Our target is a thiamine-binding protein domain-containing protein from Thermotogota, and our binder is a nanobody. The structures and binding effects we will see are all computed, not measured, and may be mistaken.

Here is the target: MPKVTVSIKVIPAVEDGRLHEVIDRAIEKISSWGMKYEVGPSNTTVEGEFEEIMDRVKELVRYLEQFAKRFVLQLDIDYKVGGITIEEKVSKYR

And here is the starting nanobody: EVQLVESGGGLVQAGGSLRLSCVASGIILGSSNNAWYRQPPGNERDWVATINGDKTFYADSVKGRFTVSRDNAKNTLYLQMNSLEPEDTATYYCWDNRNDIWGQGTLVTVSS

In silico complex, binder last:
Amino acid sequence: MPKVTVSIKVIPAVEDGRLHEVIDRAIEKISSWGMKYEVGPSNTTVEGEFEEIMDRVKELVRYLEQFAKRFVLQLDIDYKVGGITIEEKVSKYR
Amino acid sequence: EVQLVESGGGLVQAGGSLRLSCVASGIILGSSNNAWYRQPPGNERDWVATINGDKTFYADSVKGRFTVSRDNAKNTLYLQMNSLEPEDTATYYCWDNRNDIWGQGTLVTVSS
Repeated sequence: MPKVTVSIKVIPAVEDGRLHEVIDRAIEKISSWGMKYEVGPSNTTVEGEFEEIMDRVKELVRYLEQFAKRFVLQLDIDYKVGGITIEEKVSKYR
Repeated sequence: EVQLVESGGGLVQAGGSLRLSCVASGIILGSSNNAWYRQPPGNERDWVATINGDKTFYADSVKGRFTVSRDNAKNTLYLQMNSLEPEDTATYYCWDNRNDIWGQGTLVTVSS
């Protein structure tokens, strides 16, 4: 299975004072997956096998229920036959 | 080439303590997020702890008992394990996020 990247943006429906709390919890969970990830200003990008990432995304949704009654989860899936990595996408700008 | 080498595992009685080390070569740990994972016998690899800059995160099962830290001068990641339980028996692995590399593991056995 090819490696892909999935960018994950969590938009919690909470009071402003709690927004960063919920986002920090999401990053904590993503950091536990053992997959390469990069925290950006607007989202967190994960690199791994597509099916595994999607299973972990379901896990993330269930985890976030503890902290927010409603949230939007936006996913950008960058899928390339044969695979694509974070490094491949950004290396020339670094 | 880039390499992570864990050490410090061994046999310890329940209630005891161990400190694991992970020495990196070919990369600088302080420029990356680093983590510890463990694989209990016959089970899948489980996340234990992450250090990301000044922030640390822990699995619920180890929170309050384990401490992850990093010594940038020694290019070494540590896991201090206190109040060890038989359930902590596993091979412990060090992981570097930026390079997506794993060490070879160090076995921790906690006897009752």

The site takes in a helical stretch of the target from Asp24 to Trp33, a loop of Gly34, Met35 and Lys36, and a strand carrying Tyr37 and Val39, along with Lys3 and Glu47. Numbering is sequential along each chain, with no antibody scheme. Every change is made to the nanobody, on the best design so far, which we call the template.

## Variant 1: Asn33Leu/Asn97Ile

If we apply Asn33Leu/Asn97Ile, predicted binding goes down sharply. In the template, both asparagines lie against target Tyr37: Asn33 in CDR1 hydrogen-bonds to that residue, and Asn97 in CDR3 to its backbone. Hydrocarbon side chains cannot make these bonds, and no reliable pose emerges. We cannot yet divide the blame.

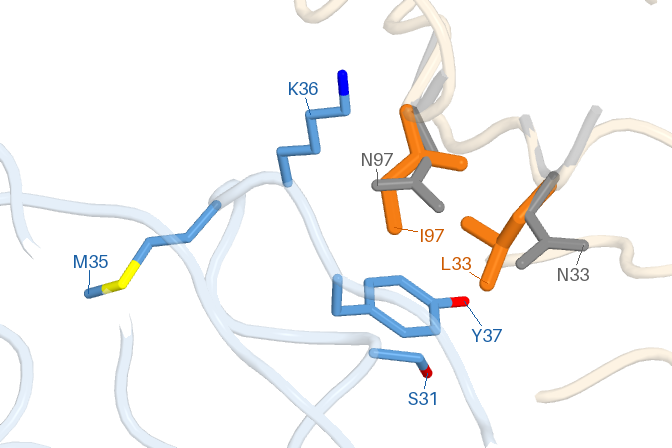
Asn33Leu/Asn97Ile overlaid on the earlier pose near target Ser31, Met35, Lys36 and Tyr37, with old side chains gray, new ones orange and target residues blue. Throughout, dashed lines are the polar contacts of just the one model drawn; the text counts only contacts that most of the models share.

## Variant 2: Ser31Asp

What Ser31Asp does to predicted binding is improve it. Neither side chain at this CDR1 position keeps a steady contact with the target, so the contacts do not explain the gain. Asp31 joins the template.

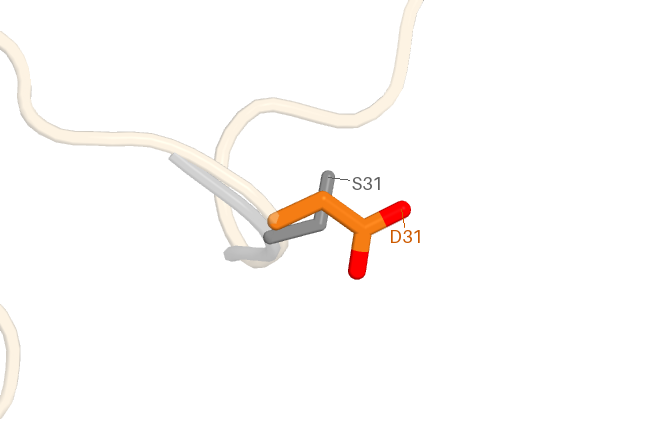
The binder's Ser31Asp change, with no target residue near enough to draw.

## Variant 3: Ile28Thr

In the modelled complex, Ile28Thr is affinity-neutral. This CDR1 position makes no lasting contact before or after, which may be why a smaller, more polar side chain matters so little. We keep Ile28.

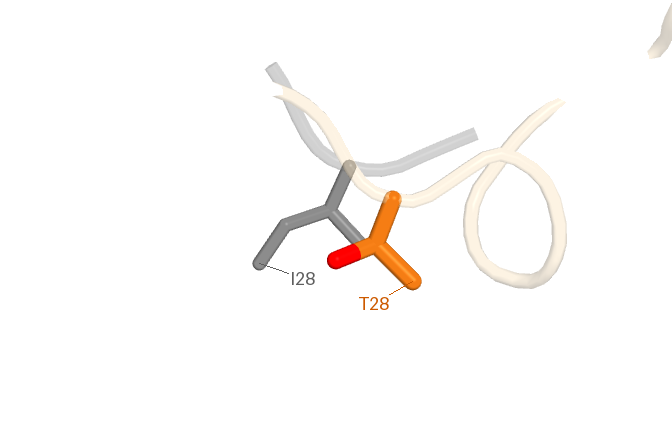
Ile28Thr, with no target residue in drawing range.

## Variant 4: Asn97Gly

Relative to the template, Asn97Gly is predicted to strongly disfavor complex formation. Glycine removes the side chain that rests on target Tyr37 and bonds to its backbone, and the model finds no convincing pose. Added loop flexibility may contribute too. Asn97 stays.

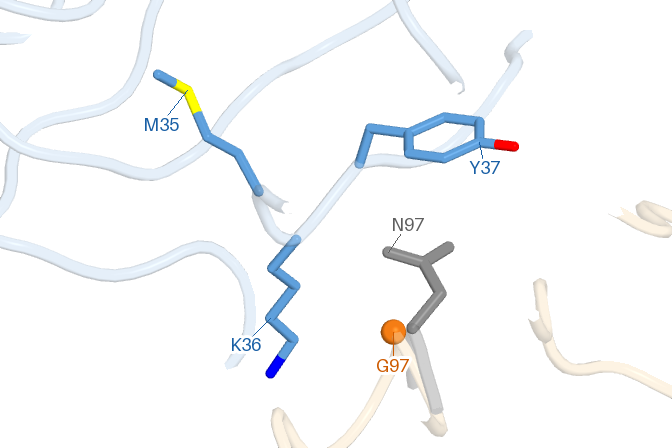
Asn97Gly beside target Met35, Lys36 and Tyr37.

## Variant 5: Arg98Tyr

With Arg98Tyr, binding is expected to stay flat. This CDR3 residue hydrogen-bonds to target Lys36 through its own backbone, which tyrosine does just as arginine did. Binder Thr50 also comes to touch target Ser31, without evident benefit. The template is unchanged.

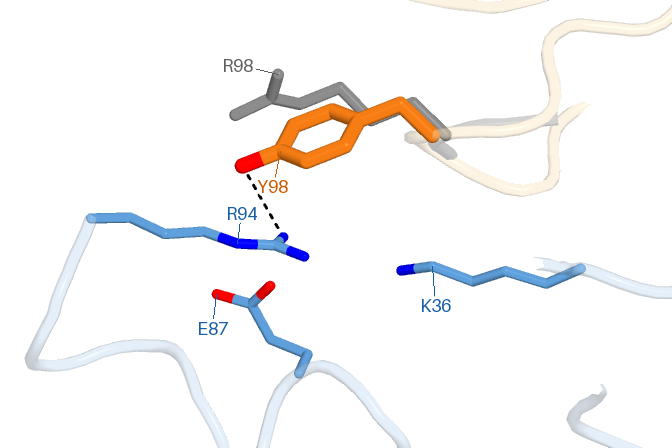
Arg98Tyr with target Lys36, Glu87 and Arg94.

## Variant 6: Asn33Pro/Asn52Leu

What Asn33Pro/Asn52Leu does to computed binding is improve it greatly. Pro33 gives up the hydrogen bond to target Tyr37 but still sits against it. In CDR2, Asn52 only grazed that tyrosine, while Leu52 brushes target Ile27 and Val39 as well. Binder Thr50 now touches and hydrogen-bonds to target Ser31.

Nonpolar side chains plausibly suit this hydrophobic patch, and proline may stiffen CDR1, but we cannot credit either change alone. Both go into the template.

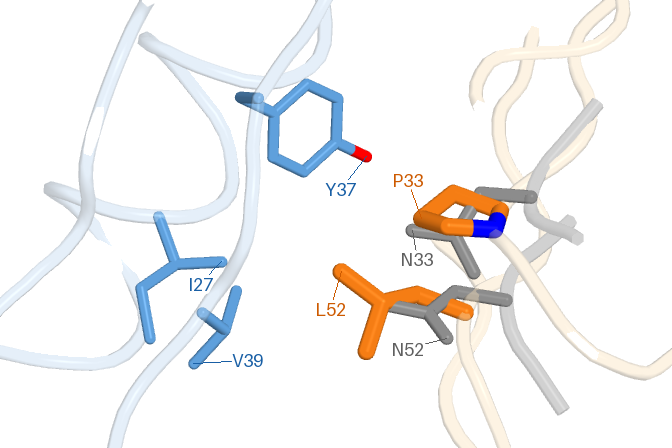
Asn33Pro/Asn52Leu near target Ile27, Tyr37 and Val39.

## Variant 7: Asn97Leu

For the modelled complex, Asn97Leu is a strongly affinity-reducing change. Asn97 now lies against target Lys36 and Tyr37, still bonded to the latter's backbone. Leucine is similar in size but has no amide, and the pose becomes uncertain. Filling the space is apparently not enough, and we keep the asparagine.

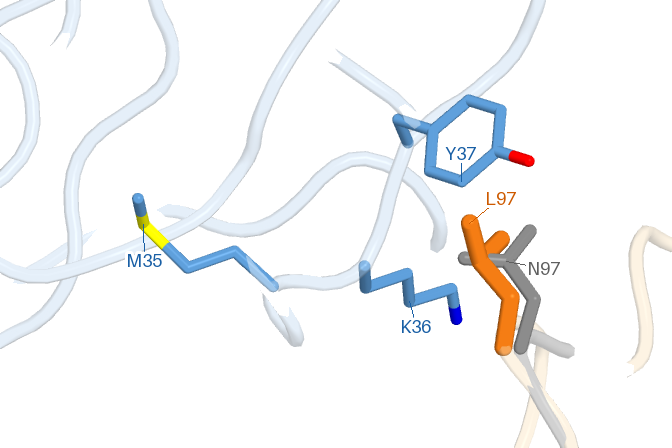
Asn97Leu overlaid on the earlier pose, beside target Met35, Lys36 and Tyr37.

## Variant 8: Phe57Leu/Arg98Trp

Compared with the template, Phe57Leu/Arg98Trp seems to disfavor the modelled complex. Leu57 in CDR2 still leans on target Glu28, and Trp98 keeps the backbone bond to target Lys36. However, binder Thr50 loses its hold on target Ser31, while binder Lys63 moves away from the like-charged target Arg25. The smaller residue at 57 may support the helix less well, though the pair leaves that open. We take neither change.

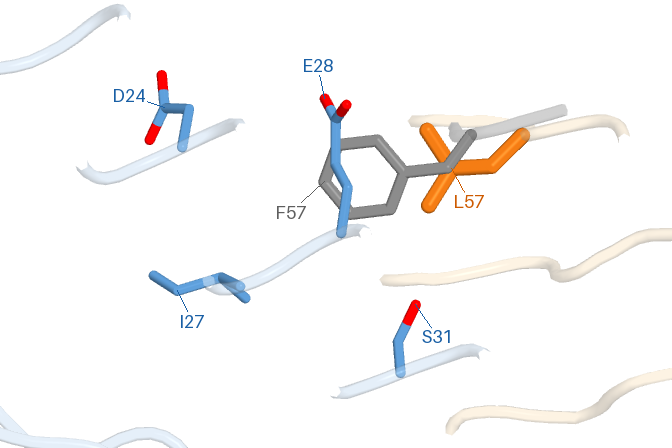
The Phe57Leu change with target Asp24, Ile27, Glu28 and Ser31.

## Variant 9: Asn97Val

If we make Asn97Val, predicted binding falls. Valine retains a pose and still touches target Lys36 and Tyr37, but the bond to the backbone disappears, and binder Trp95 loses contact with that tyrosine. Every replacement so far lacks the amide, which suggests that the strand wants a hydrogen-bonding partner here. The template stands.

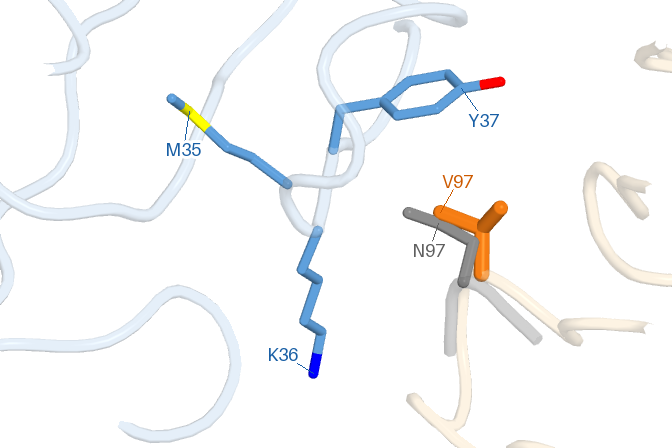
Asn97Val next to target Met35, Lys36 and Tyr37.

## Variant 10: Leu52Met

What Leu52Met does to predicted binding is essentially nothing. Flexible methionine settles against target Ile27 and Tyr37, which leucine only brushed. Meanwhile, binder Thr50 lets go of target Ser31, and binder Lys63 draws away from target Arg25. These gains and losses may cancel. We stay with Leu52.

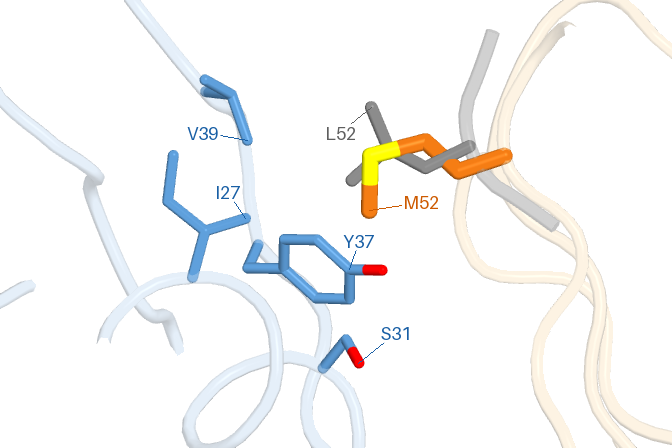
Leu52Met among target Ile27, Ser31, Tyr37 and Val39.

## Variant 11: Pro33Ala/Thr50Val

In the computed complex, Pro33Ala/Thr50Val lowers affinity. Alanine hardly reaches target Tyr37, where the proline ring made good contact. In CDR2, valine preserves threonine's shape and still touches target Ser31, but has no hydroxyl to bond with it. Either loss could matter, and neither change is kept.

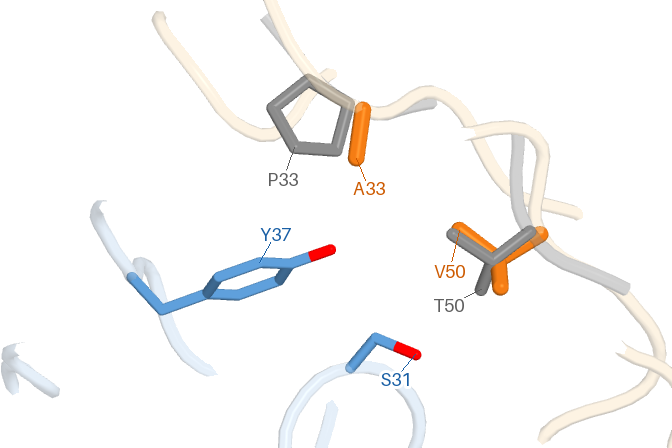
Pro33Ala/Thr50Val with target Ser31 and Tyr37.

## Variant 12: Asn34Met

Relative to the template, Asn34Met is predicted to favor complex formation. Neither residue at this CDR1 position holds a steady contact with the target, so the interface offers no explanation. An effect on the nanobody's own packing is only a guess. Met34 enters the template.

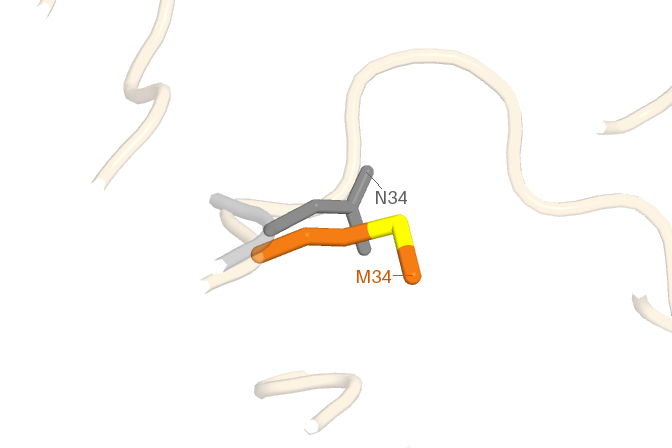
Asn34Met, with no target residue close enough to show.

## Variant 13: Trp95Tyr/Arg98Asp

If we apply Trp95Tyr/Arg98Asp, binding is expected to go down. Trp95 in CDR3 spreads across target Gly34, Met35, Lys36 and Tyr37, and tyrosine trades that coverage for a hydrogen bond to the Lys36 backbone. Asp98 keeps its own backbone bond to that lysine, and the binder's framework Tyr37 gains one to the backbone of target Ser31. Lost packing is the likely cost, although the charge reversal at 98 could contribute. We drop both changes.

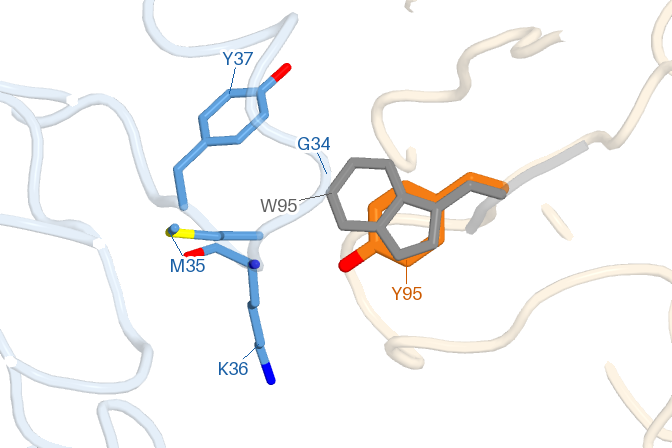
The Trp95Tyr change over target Gly34, Met35, Lys36 and Tyr37.

## Variant 14: Thr50Gln

What Thr50Gln does to modelled binding is reduce it severely. Like threonine, glutamine touches and hydrogen-bonds to target Ser31, so the contacts do not account for the drop. Perhaps the longer side chain fits poorly against the helix. Thr50 stays.

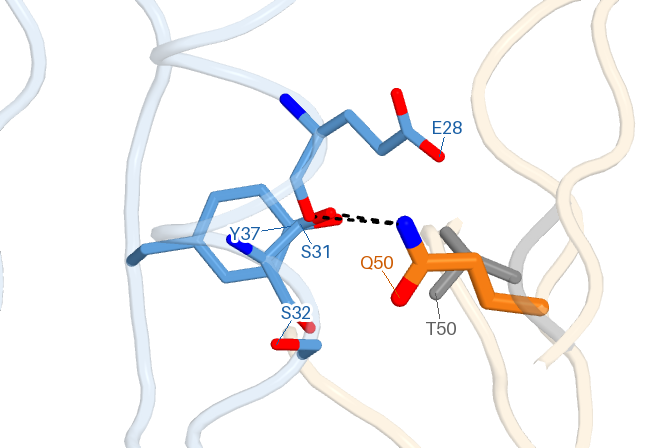
Thr50Gln facing target Glu28, Ser31, Ser32 and Tyr37.

## Variant 15: Phe57Gly

For the predicted complex, Phe57Gly is an affinity-reducing change. The phenyl ring lies against target Glu28, whose side chain offers a short hydrocarbon stretch, and glycine scarcely reaches it. That lost surface probably explains the result, and we keep the ring.

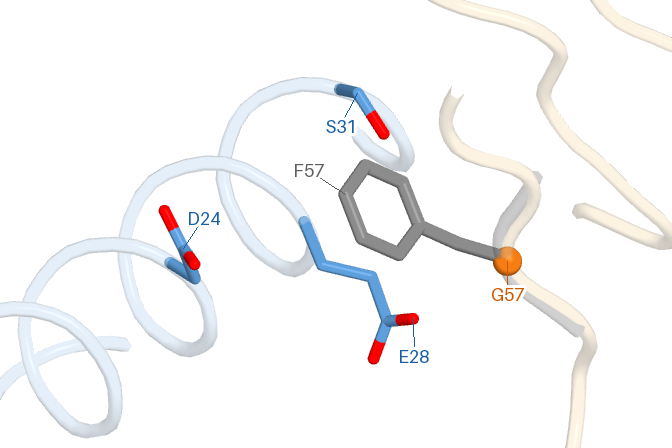
Phe57Gly near target Asp24, Glu28 and Ser31.

## Variant 16: Phe57Val

Compared with the template, Phe57Val appears to disfavor binding in the model. Valine does reach target Glu28, but binder Leu52 loses the contact it has with target Tyr37 in this template. Alongside the leucine and glycine results, this suggests that position 57 benefits from a broad ring. Phe57 remains.

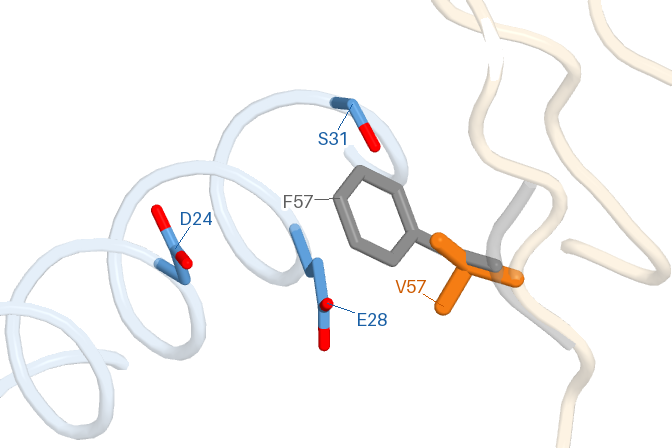
Phe57Val near target Asp24, Glu28 and Ser31.

## Variant 17: Thr50Asn

If we introduce Thr50Asn, predicted binding drops steeply. Asparagine keeps threonine's contacts with target Ser31 and even adds a hydrogen bond to its backbone, so again the contacts give no reason. Both amides fare badly, hinting that threonine's compact shape matters more than extra bonds. The template is unchanged.

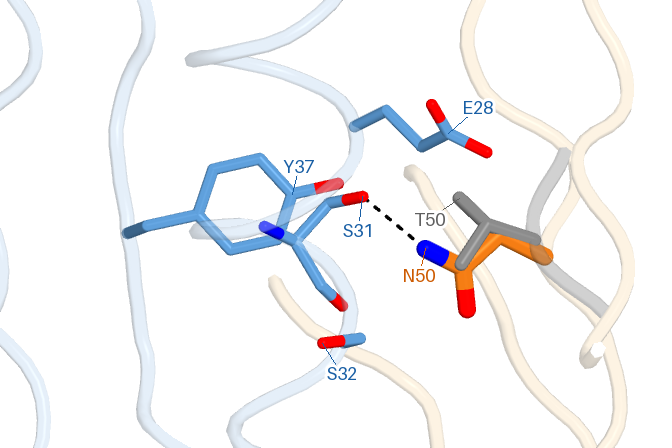
Thr50Asn facing target Glu28, Ser31, Ser32 and Tyr37.

## Variant 18: Trp95Leu

What Trp95Leu does to computed binding is weaken it greatly. Where tryptophan covered target Gly34 through Tyr37, leucine only skims Gly34. Binder Asn97 gains a bond to the backbone of target Met35, and binder Asp100 moves away from the like-charged target Glu47, but neither makes up the difference. This loop seems to need the large, flat indole, so Trp95 stays.

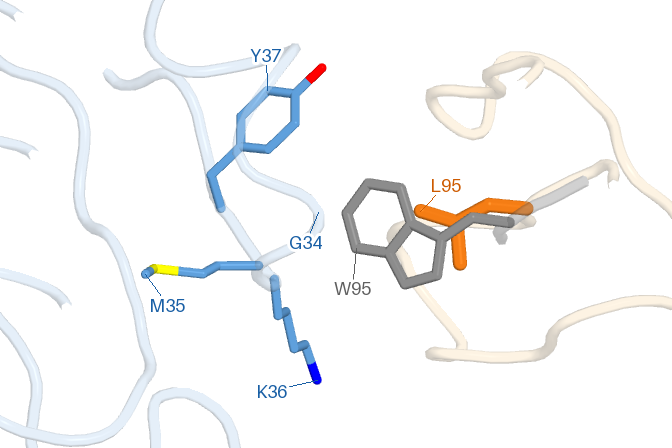
Trp95Leu over target Gly34, Met35, Lys36 and Tyr37.

## What this target wants

The best design is variant 12, carrying Ser31Asp/Asn33Pro/Asn34Met/Asn52Leu. It has a confidently modelled interface and is predicted to bind far better than the starting nanobody.

Here is its sequence: EVQLVESGGGLVQAGGSLRLSCVASGIILGDSPMAWYRQPPGNERDWVATILGDKTFYADSVKGRFTVSRDNAKNTLYLQMNSLEPEDTATYYCWDNRNDIWGQGTLVTVSS

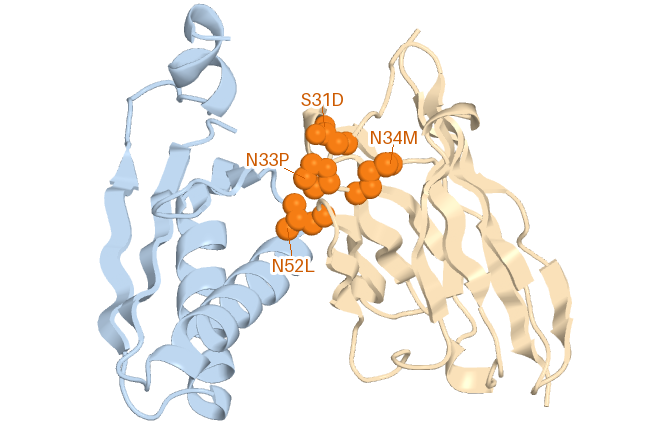
The final complex, with the target pale blue, the binder pale orange and the side chains that differ from the start as orange spheres.

The predictions favor a binder that covers the target's loop and the start of its strand with Trp95, and bonds to the strand's backbone with Asn97. Around target Tyr37 they favor nonpolar partners: Pro33, together with leucine or methionine at 52. Along the helix they favor a compact Thr50 against target Ser31 and an aromatic Phe57 against target Glu28. Binder Asp31 and Met34 help for reasons the contacts do not reveal, while position 98, bonding through its backbone, accepts arginine or tyrosine.

Other contacts persist but are untested. The binder's framework Tyr37, Trp47 and Trp102 meet the helix and loop, binder Lys55 forms a salt bridge with target Asp24, and binder Asp100 forms one with target Lys3.

The predictions argue against shrinking the rings at 57 and 95, putting glycine or a hydrocarbon side chain at 97, or placing an amide at 50, even one that adds a hydrogen bond.